# Reading a thioesterase minibinder, one mutation at a time

The target is a bacterial thioesterase: MFTQTMIAGWGDMDFNSHMRNTAYLDKSADSRMLFFAAHGFSAQEFARRRIGPVVRKDEVDYFREVNLLETIEVGLSLAGLSEDGSRFRLCNEFTRADGKPSARVISTGGWLDLAARKLIVPPEALLAAMRLLPRTDDFVALPSSV

The starting design is a 75-residue minibinder: NDNDPAFRVRLEYDYFLEDGGRWIRIEIHVRVFRGGKSFKDSATVRANLTKLSQRQVQDMVFDQRDARYGDLLRQ

The predicted pose of the binder on its target:
Amino acid sequence: MFTQTMIAGWGDMDFNSHMRNTAYLDKSADSRMLFFAAHGFSAQEFARRRIGPVVRKDEVDYFREVNLLETIEVGLSLAGLSEDGSRFRLCNEFTRADGKPSARVISTGGWLDLAARKLIVPPEALLAAMRLLPRTDDFVALPSSV
Amino acid sequence: NDNDPAFRVRLEYDYFLEDGGRWIRIEIHVRVFRGGKSFKDSATVRANLTKLSQRQVQDMVFDQRDARYGDLLRQ
Repeated sequence: MFTQTMIAGWGDMDFNSHMRNTAYLDKSADSRMLFFAAHGFSAQEFARRRIGPVVRKDEVDYFREVNLLETIEVGLSLAGLSEDGSRFRLCNEFTRADGKPSARVISTGGWLDLAARKLIVPPEALLAAMRLLPRTDDFVALPSSV
Repeated sequence: NDNDPAFRVRLEYDYFLEDGGRWIRIEIHVRVFRGGKSFKDSATVRANLTKLSQRQVQDMVFDQRDARYGDLLRQ
């Protein structure tokens, strides 16, 4: 299981001092970038190659609020993948310190060549890393997007 | 119930290249589900792709919508 402990900081709060809905998307992106970096795809490496993930859909379930300075466990798992890796579904689950769920974020997307402005098959090493992620119970094989 | 969220949000992003690919226009289609009700909305954000990250674009859209969704989040 790939997980990170994160803190609900001042910059994550809405006006009512609860973690705002977009903070979950930000922390999901952080979780994913940390995973890629652990497998040789740092933010600098993405920039050097001029490639990056592009999200076409986010589906978020919100269960419970998170208060300022609470810790949360952010898990990352694979909810779908095409055989060539050109299309993915990534799932981040946010768990409060009391063990209860806060949110679940599922993002569907692919990979963009930023110079050519087109969808691509990811580098082989990146696809191999994606296959190491634990799969959700509802994992689905996806059609290629290229 | 762990399977019953308080509310759900679905965002779908359509990307359009403009001005010879120098700019990107993003249509964001939002659907919110809460308490047996749903509503749809959309926003358009225009960004210079070479200067803004995907995350920054998403933040601009949510910031425009946060006041409209705030009551739903607070119950």

The site has two parts. The binder's first strand pairs, backbone to backbone, with a target strand running from V54 to Y62, with target F63 and R117 at opposite ends of the pairing. Alongside, the binder's helix meets a helical patch formed by target N21, T22, L25 and D26.

All structures and binding effects described here come from computation, and none is a laboratory measurement. Each mutation is made in the binder and judged against the best design so far.

## 1. R65I

Q: Would you expect R65I to give a stronger or weaker binder?

A: Much stronger, by prediction. Arginine at this helix position has no stable partner, whereas isoleucine rests against target T22, plausibly covering its methyl group. Nearby, binder Q58 gains a hydrogen bond to target D26, and binder D66 a salt bridge to target R20. R65I is carried forward.

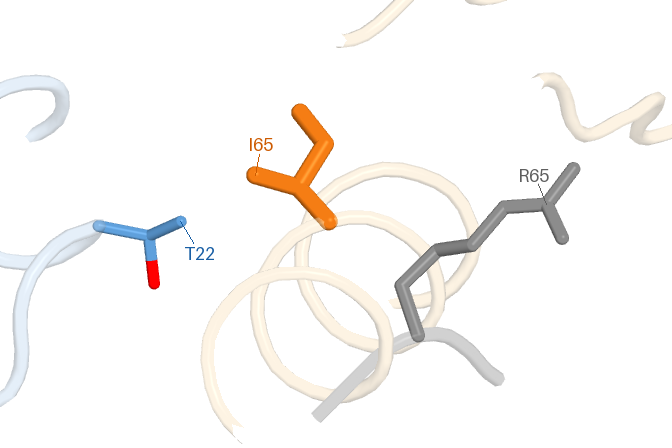
R65I beside target T22, with the old binder overlaid on the new pose, the old side chain gray, the new one orange and the target residue blue. Each close-up shows one of several predicted models, with close polar atoms joined by dashes; the discussion ignores those that don't recur across predictions.

## 2. I65T

Q: Tighter or looser binding after I65T?

A: Far looser in the model. Threonine loses the contact with target T22, the pose shifts, and binder F62 leaves target L25. Threonine branches like isoleucine but is smaller and polar, suggesting that nonpolar bulk matters here. I65 stays.

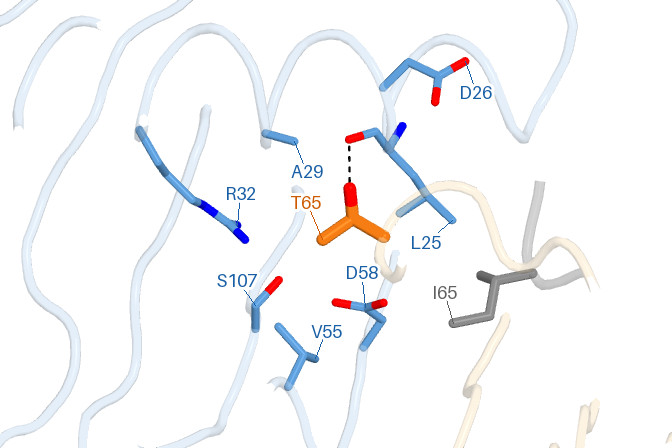
I65T, old binder overlaid on the new pose, with target residues including L25, D26 and A29.

## 3. R74L

Q: Is the predicted effect of R74L on affinity positive, negative or null?

A: Essentially null. In the best design so far, this arginine at the helix's end has no lasting target contact, and leucine only grazes target E65. R74 stays.

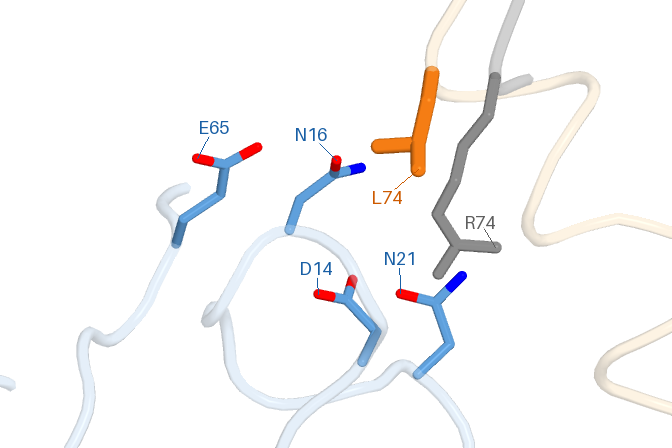
R74L with target D14, N16, N21 and E65.

## 4. P5W

Q: Might the P5W mutant bind more poorly?

A: Yes, much poorer binding is expected. The loop proline lies against target D61 and F63, while tryptophan keeps only F63. Along the strand, binder L11 and Y15 lose their packing against target D58 and V54, respectively. The bulky ring may disturb how the strand sits. P5 stays.

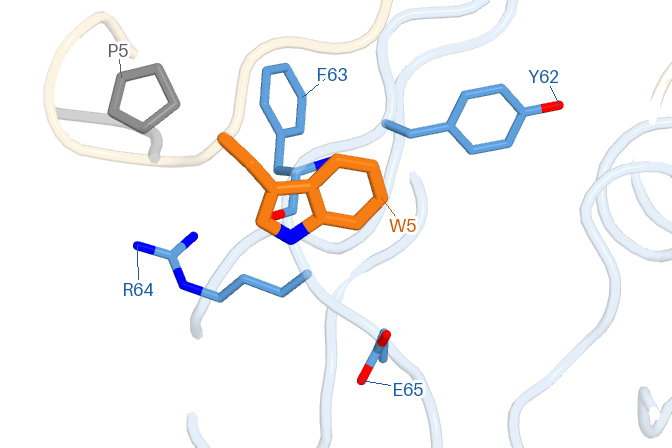
P5W, old binder overlaid on the new pose, with target Y62, F63, R64 and E65.

## 5. Q58H

Q: What does Q58H do to binding?

A: It leaves predicted binding about the same. Histidine preserves glutamine's hydrogen bond from the helix to target D26, although binder R55 loses its salt bridge to that aspartate. Q58 stays.

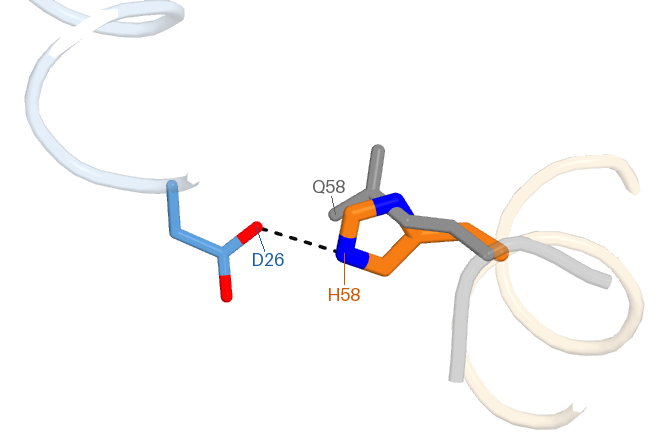
Q58H with target D26.

## 6. D4E

Q: Would D4E make a stronger or weaker binder?

A: Neither; the prediction is comparable to before. Both acidic side chains merely brush target F63 from the binder's opening loop, so the extra length finds no apparent use. D4 stays.

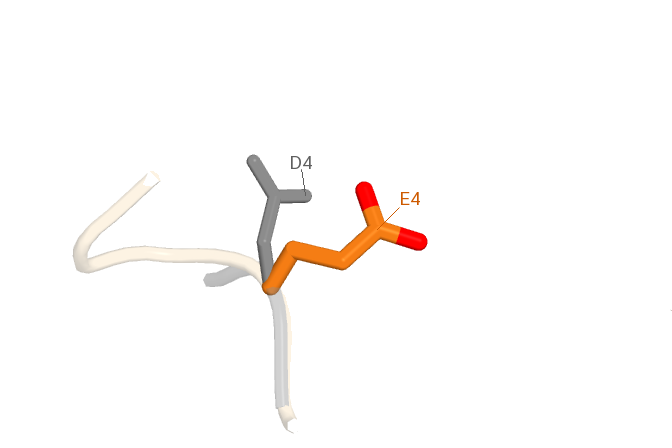
D4E, with no target residue near enough to show.

## 7. Y69I

Q: Tighter or looser binding after Y69I?

A: Tighter, the model predicts. The helix tyrosine touches target N21 and Y62 and hydrogen-bonds to the latter. Isoleucine keeps only the N21 contact, while binder D66 gains packing against target R20. A smaller side chain may let the helix settle better, though the contacts alone do not establish that. Y69I joins R65I in the best design so far.

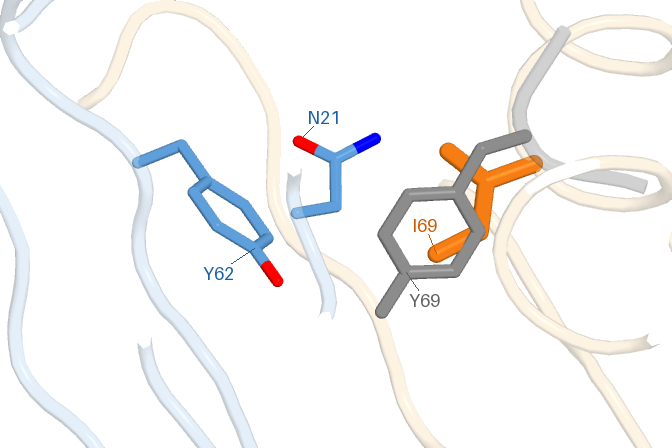
Y69I with target N21 and Y62.

## 8. D4E alongside I69

Q: With I69 in place, is the effect of D4E positive, negative or null?

A: Null again for computed affinity. Either loop residue still only skims target F63, and D4 is retained.

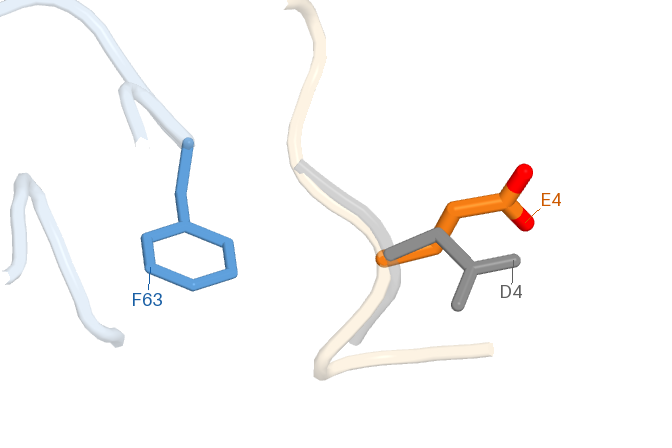
D4E with target F63.

## 9. N3Q

Q: Might the N3Q mutant be expected to bind more poorly?

A: No; predicted binding is similar. Glutamine extends the amide by one carbon, but this loop position remains at the fringe of target F63. N3 stays.

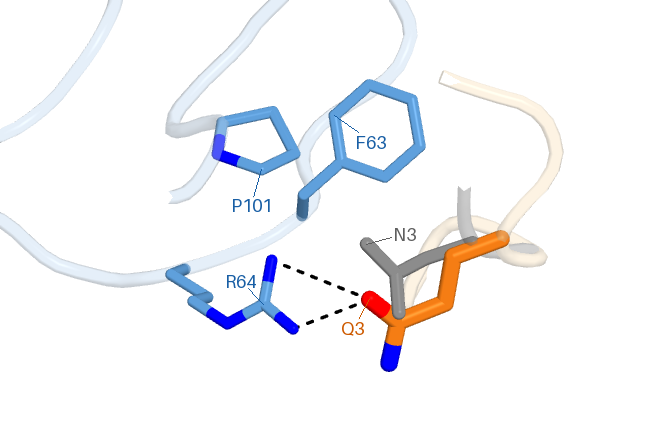
N3Q with target F63, R64 and P101.

## 10. I65N

Q: How does I65N affect binding?

A: It severely impairs predicted binding. Asparagine gives up the packing against target T22, binder F62 loses target L25 and D26, and binder Q58 loses its hydrogen bond to D26. New salt bridges along the strand apparently cannot compensate. Like arginine and threonine, asparagine seems too polar for this spot, so I65 stays.

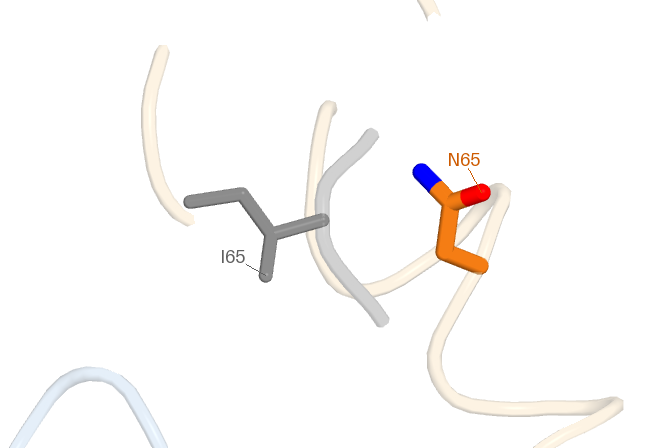
I65N, old binder overlaid on the new pose, with no target residue near enough to show.

## 11. F62D

Q: Would you call the F62D mutant a stronger or weaker binder?

A: Neither; it is modelled as comparable. Phenylalanine reaches from the helix across target T22, L25 and D26. Aspartate keeps the T22 contact but brings its negative charge close to D26. Binder R8 gains a salt bridge to target D61, yet the contacts do not clearly explain why so drastic a swap is tolerated. F62 stays.

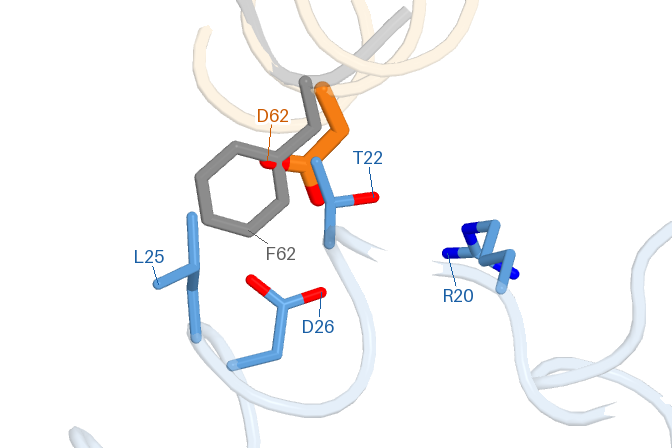
F62D with target R20, T22, L25 and D26.

## 12. P5N

Q: Tighter or looser binding after P5N?

A: Neither, really, in the prediction. Asparagine loses proline's contacts with target D61 and F63, and binder A6 loses its backbone hydrogen bond to target Y62. This suggests that P5W suffers from added bulk more than from the missing proline. P5 stays.

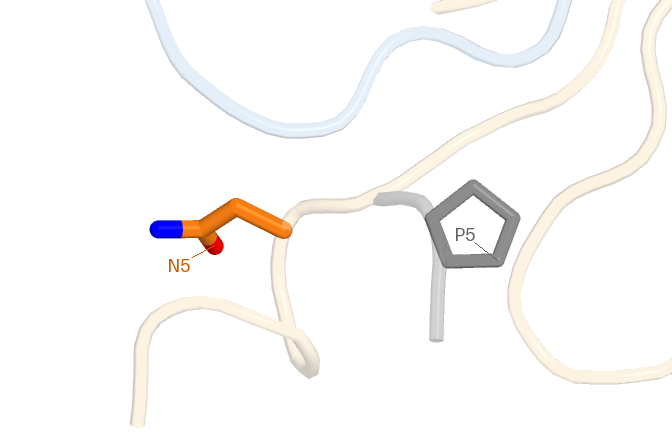
P5N, old binder overlaid on the new pose, with no target residue within drawing range.

## 13. D66E

Q: Is the effect of D66E on affinity positive, negative or null?

A: About null, as computed. The helix aspartate forms a salt bridge with target R20 and hydrogen-bonds to target T22. Glutamate loses the bridge but hydrogen-bonds to both target N21 and T22, which may be an even trade. D66 stays.

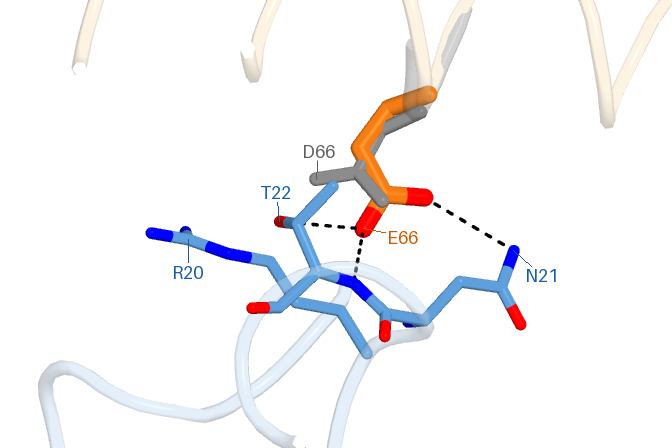
D66E with target R20, N21 and T22.

## 14. V9I

Q: Might V9I weaken binding?

A: No; similar binding is expected. Both residues suit a strand, make a backbone hydrogen bond with target V60 and lean on target Y62. Isoleucine adds packing against V60 without evident benefit. V9 stays.

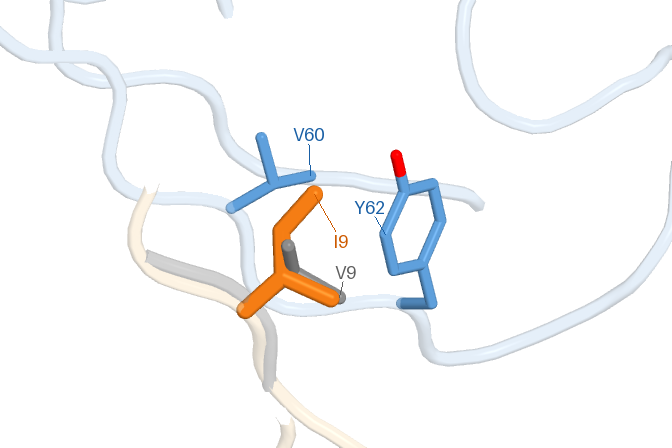
V9I with target V60 and Y62.

## 15. E12Q

Q: What does E12Q do to binding?

A: Modelled binding hardly changes. The strand glutamate lies against target K57, while neutral glutamine only grazes target R56 and K57. Binder R10 exchanges its K57 contact for a salt bridge with target E59, perhaps offsetting the loss. E12 stays.

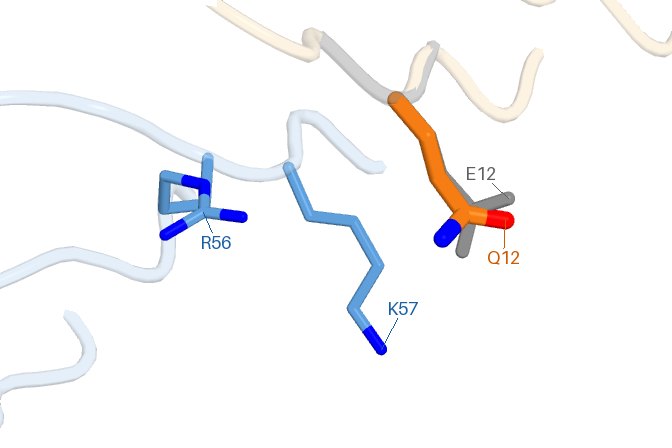
E12Q with target R56 and K57.

## 16. N3F

Q: Would N3F give a stronger or weaker binder?

A: Neither, by prediction. An aromatic ring could in principle stack with target F63, but from this loop position it makes only glancing contact, as asparagine does. N3 stays.

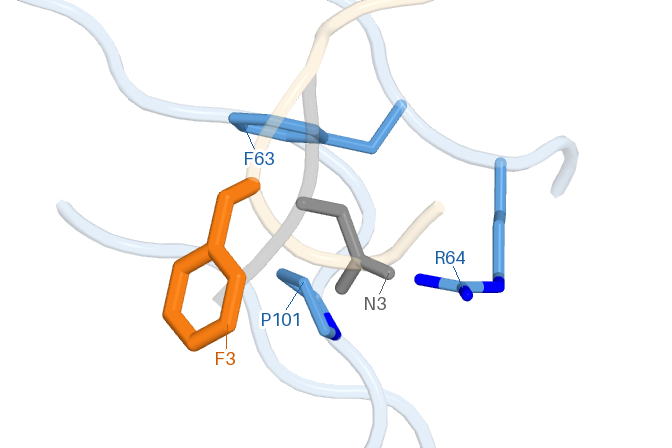
N3F with target F63, R64 and P101.

## 17. R8Y

Q: Tighter or looser binding after R8Y?

A: Much the same in the model. The strand arginine rests on target D61. Tyrosine spreads across target E59, V60 and D61 and hydrogen-bonds to E59, but the broader contact brings no clear advantage. R8 stays.

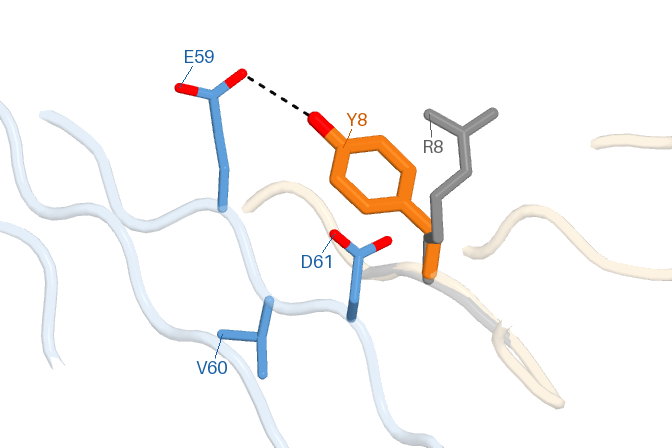
R8Y with target E59, V60 and D61.

## 18. F7W

Q: Is the predicted effect of F7W positive, negative or null?

A: Effectively null. Both aromatic strand residues sit against target Y62 and keep the backbone hydrogen bond to it. The larger ring finds no new partner, and F7 stays.

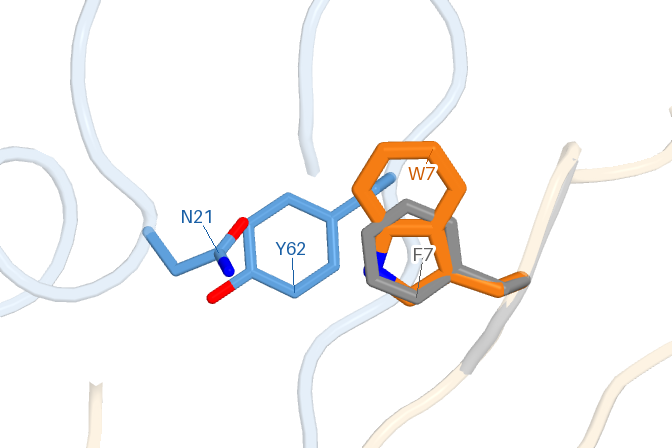
F7W with target N21 and Y62.

## 19. R8E

Q: Might the R8E mutant bind more poorly?

A: No; binding is predicted to be similar. Glutamate replaces arginine's packing against target D61 with a nearby like charge. Binder R10 gains a salt bridge to target E59, which may balance any repulsion. R8 stays.

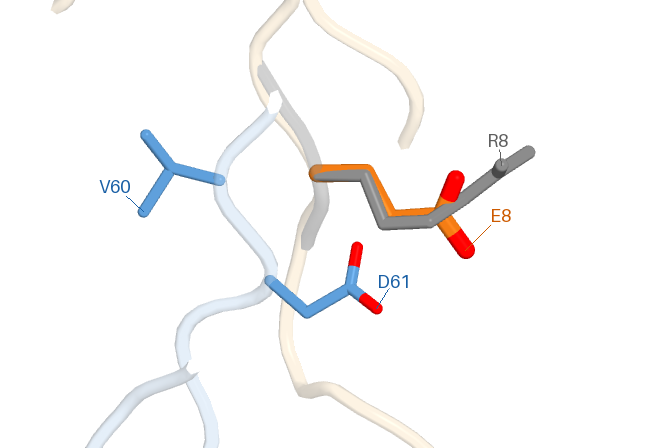
R8E with target V60 and D61.

## What this target wants from a binder

The best design overall carries R65I and Y69I, and is predicted to bind far better than the start, with a confidently modelled interface.

Its sequence is: NDNDPAFRVRLEYDYFLEDGGRWIRIEIHVRVFRGGKSFKDSATVRANLTKLSQRQVQDMVFDQIDARIGDLLRQ

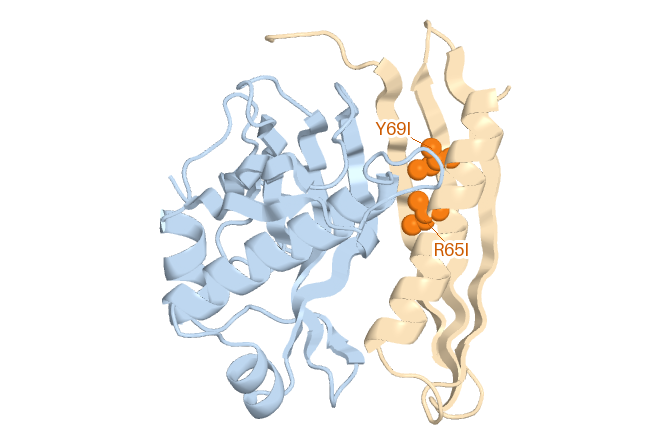
The final complex, with the target pale blue, the binder pale orange and the changed side chains, I65 and I69, as orange spheres.

The predictions favor a paired strand backed by a well-seated helix. Binder A6, F7, V9, L11 and Y13 supply backbone hydrogen bonds to target Y62, V60, D58 and R56, while aromatic F7, Y13 and Y15 add packing. The substitutions tried at strand positions 7, 8, 9 and 12 make little difference, as do those at outlying positions 3, 4 and 74.

The clearest preferences lie on the binder's helix. Position 65 favors nonpolar isoleucine against target T22, and position 69 favors isoleucine over tyrosine beside target N21. Around them, the modelled interface uses an acidic residue at binder position 66, near target R20 and T22, and a hydrogen-bond donor at 58, facing target D26. Binder F62 covers the same patch, though its ring appears dispensable.

The predictions argue against polar or charged side chains at binder position 65, and against the bulk of tryptophan at position 5.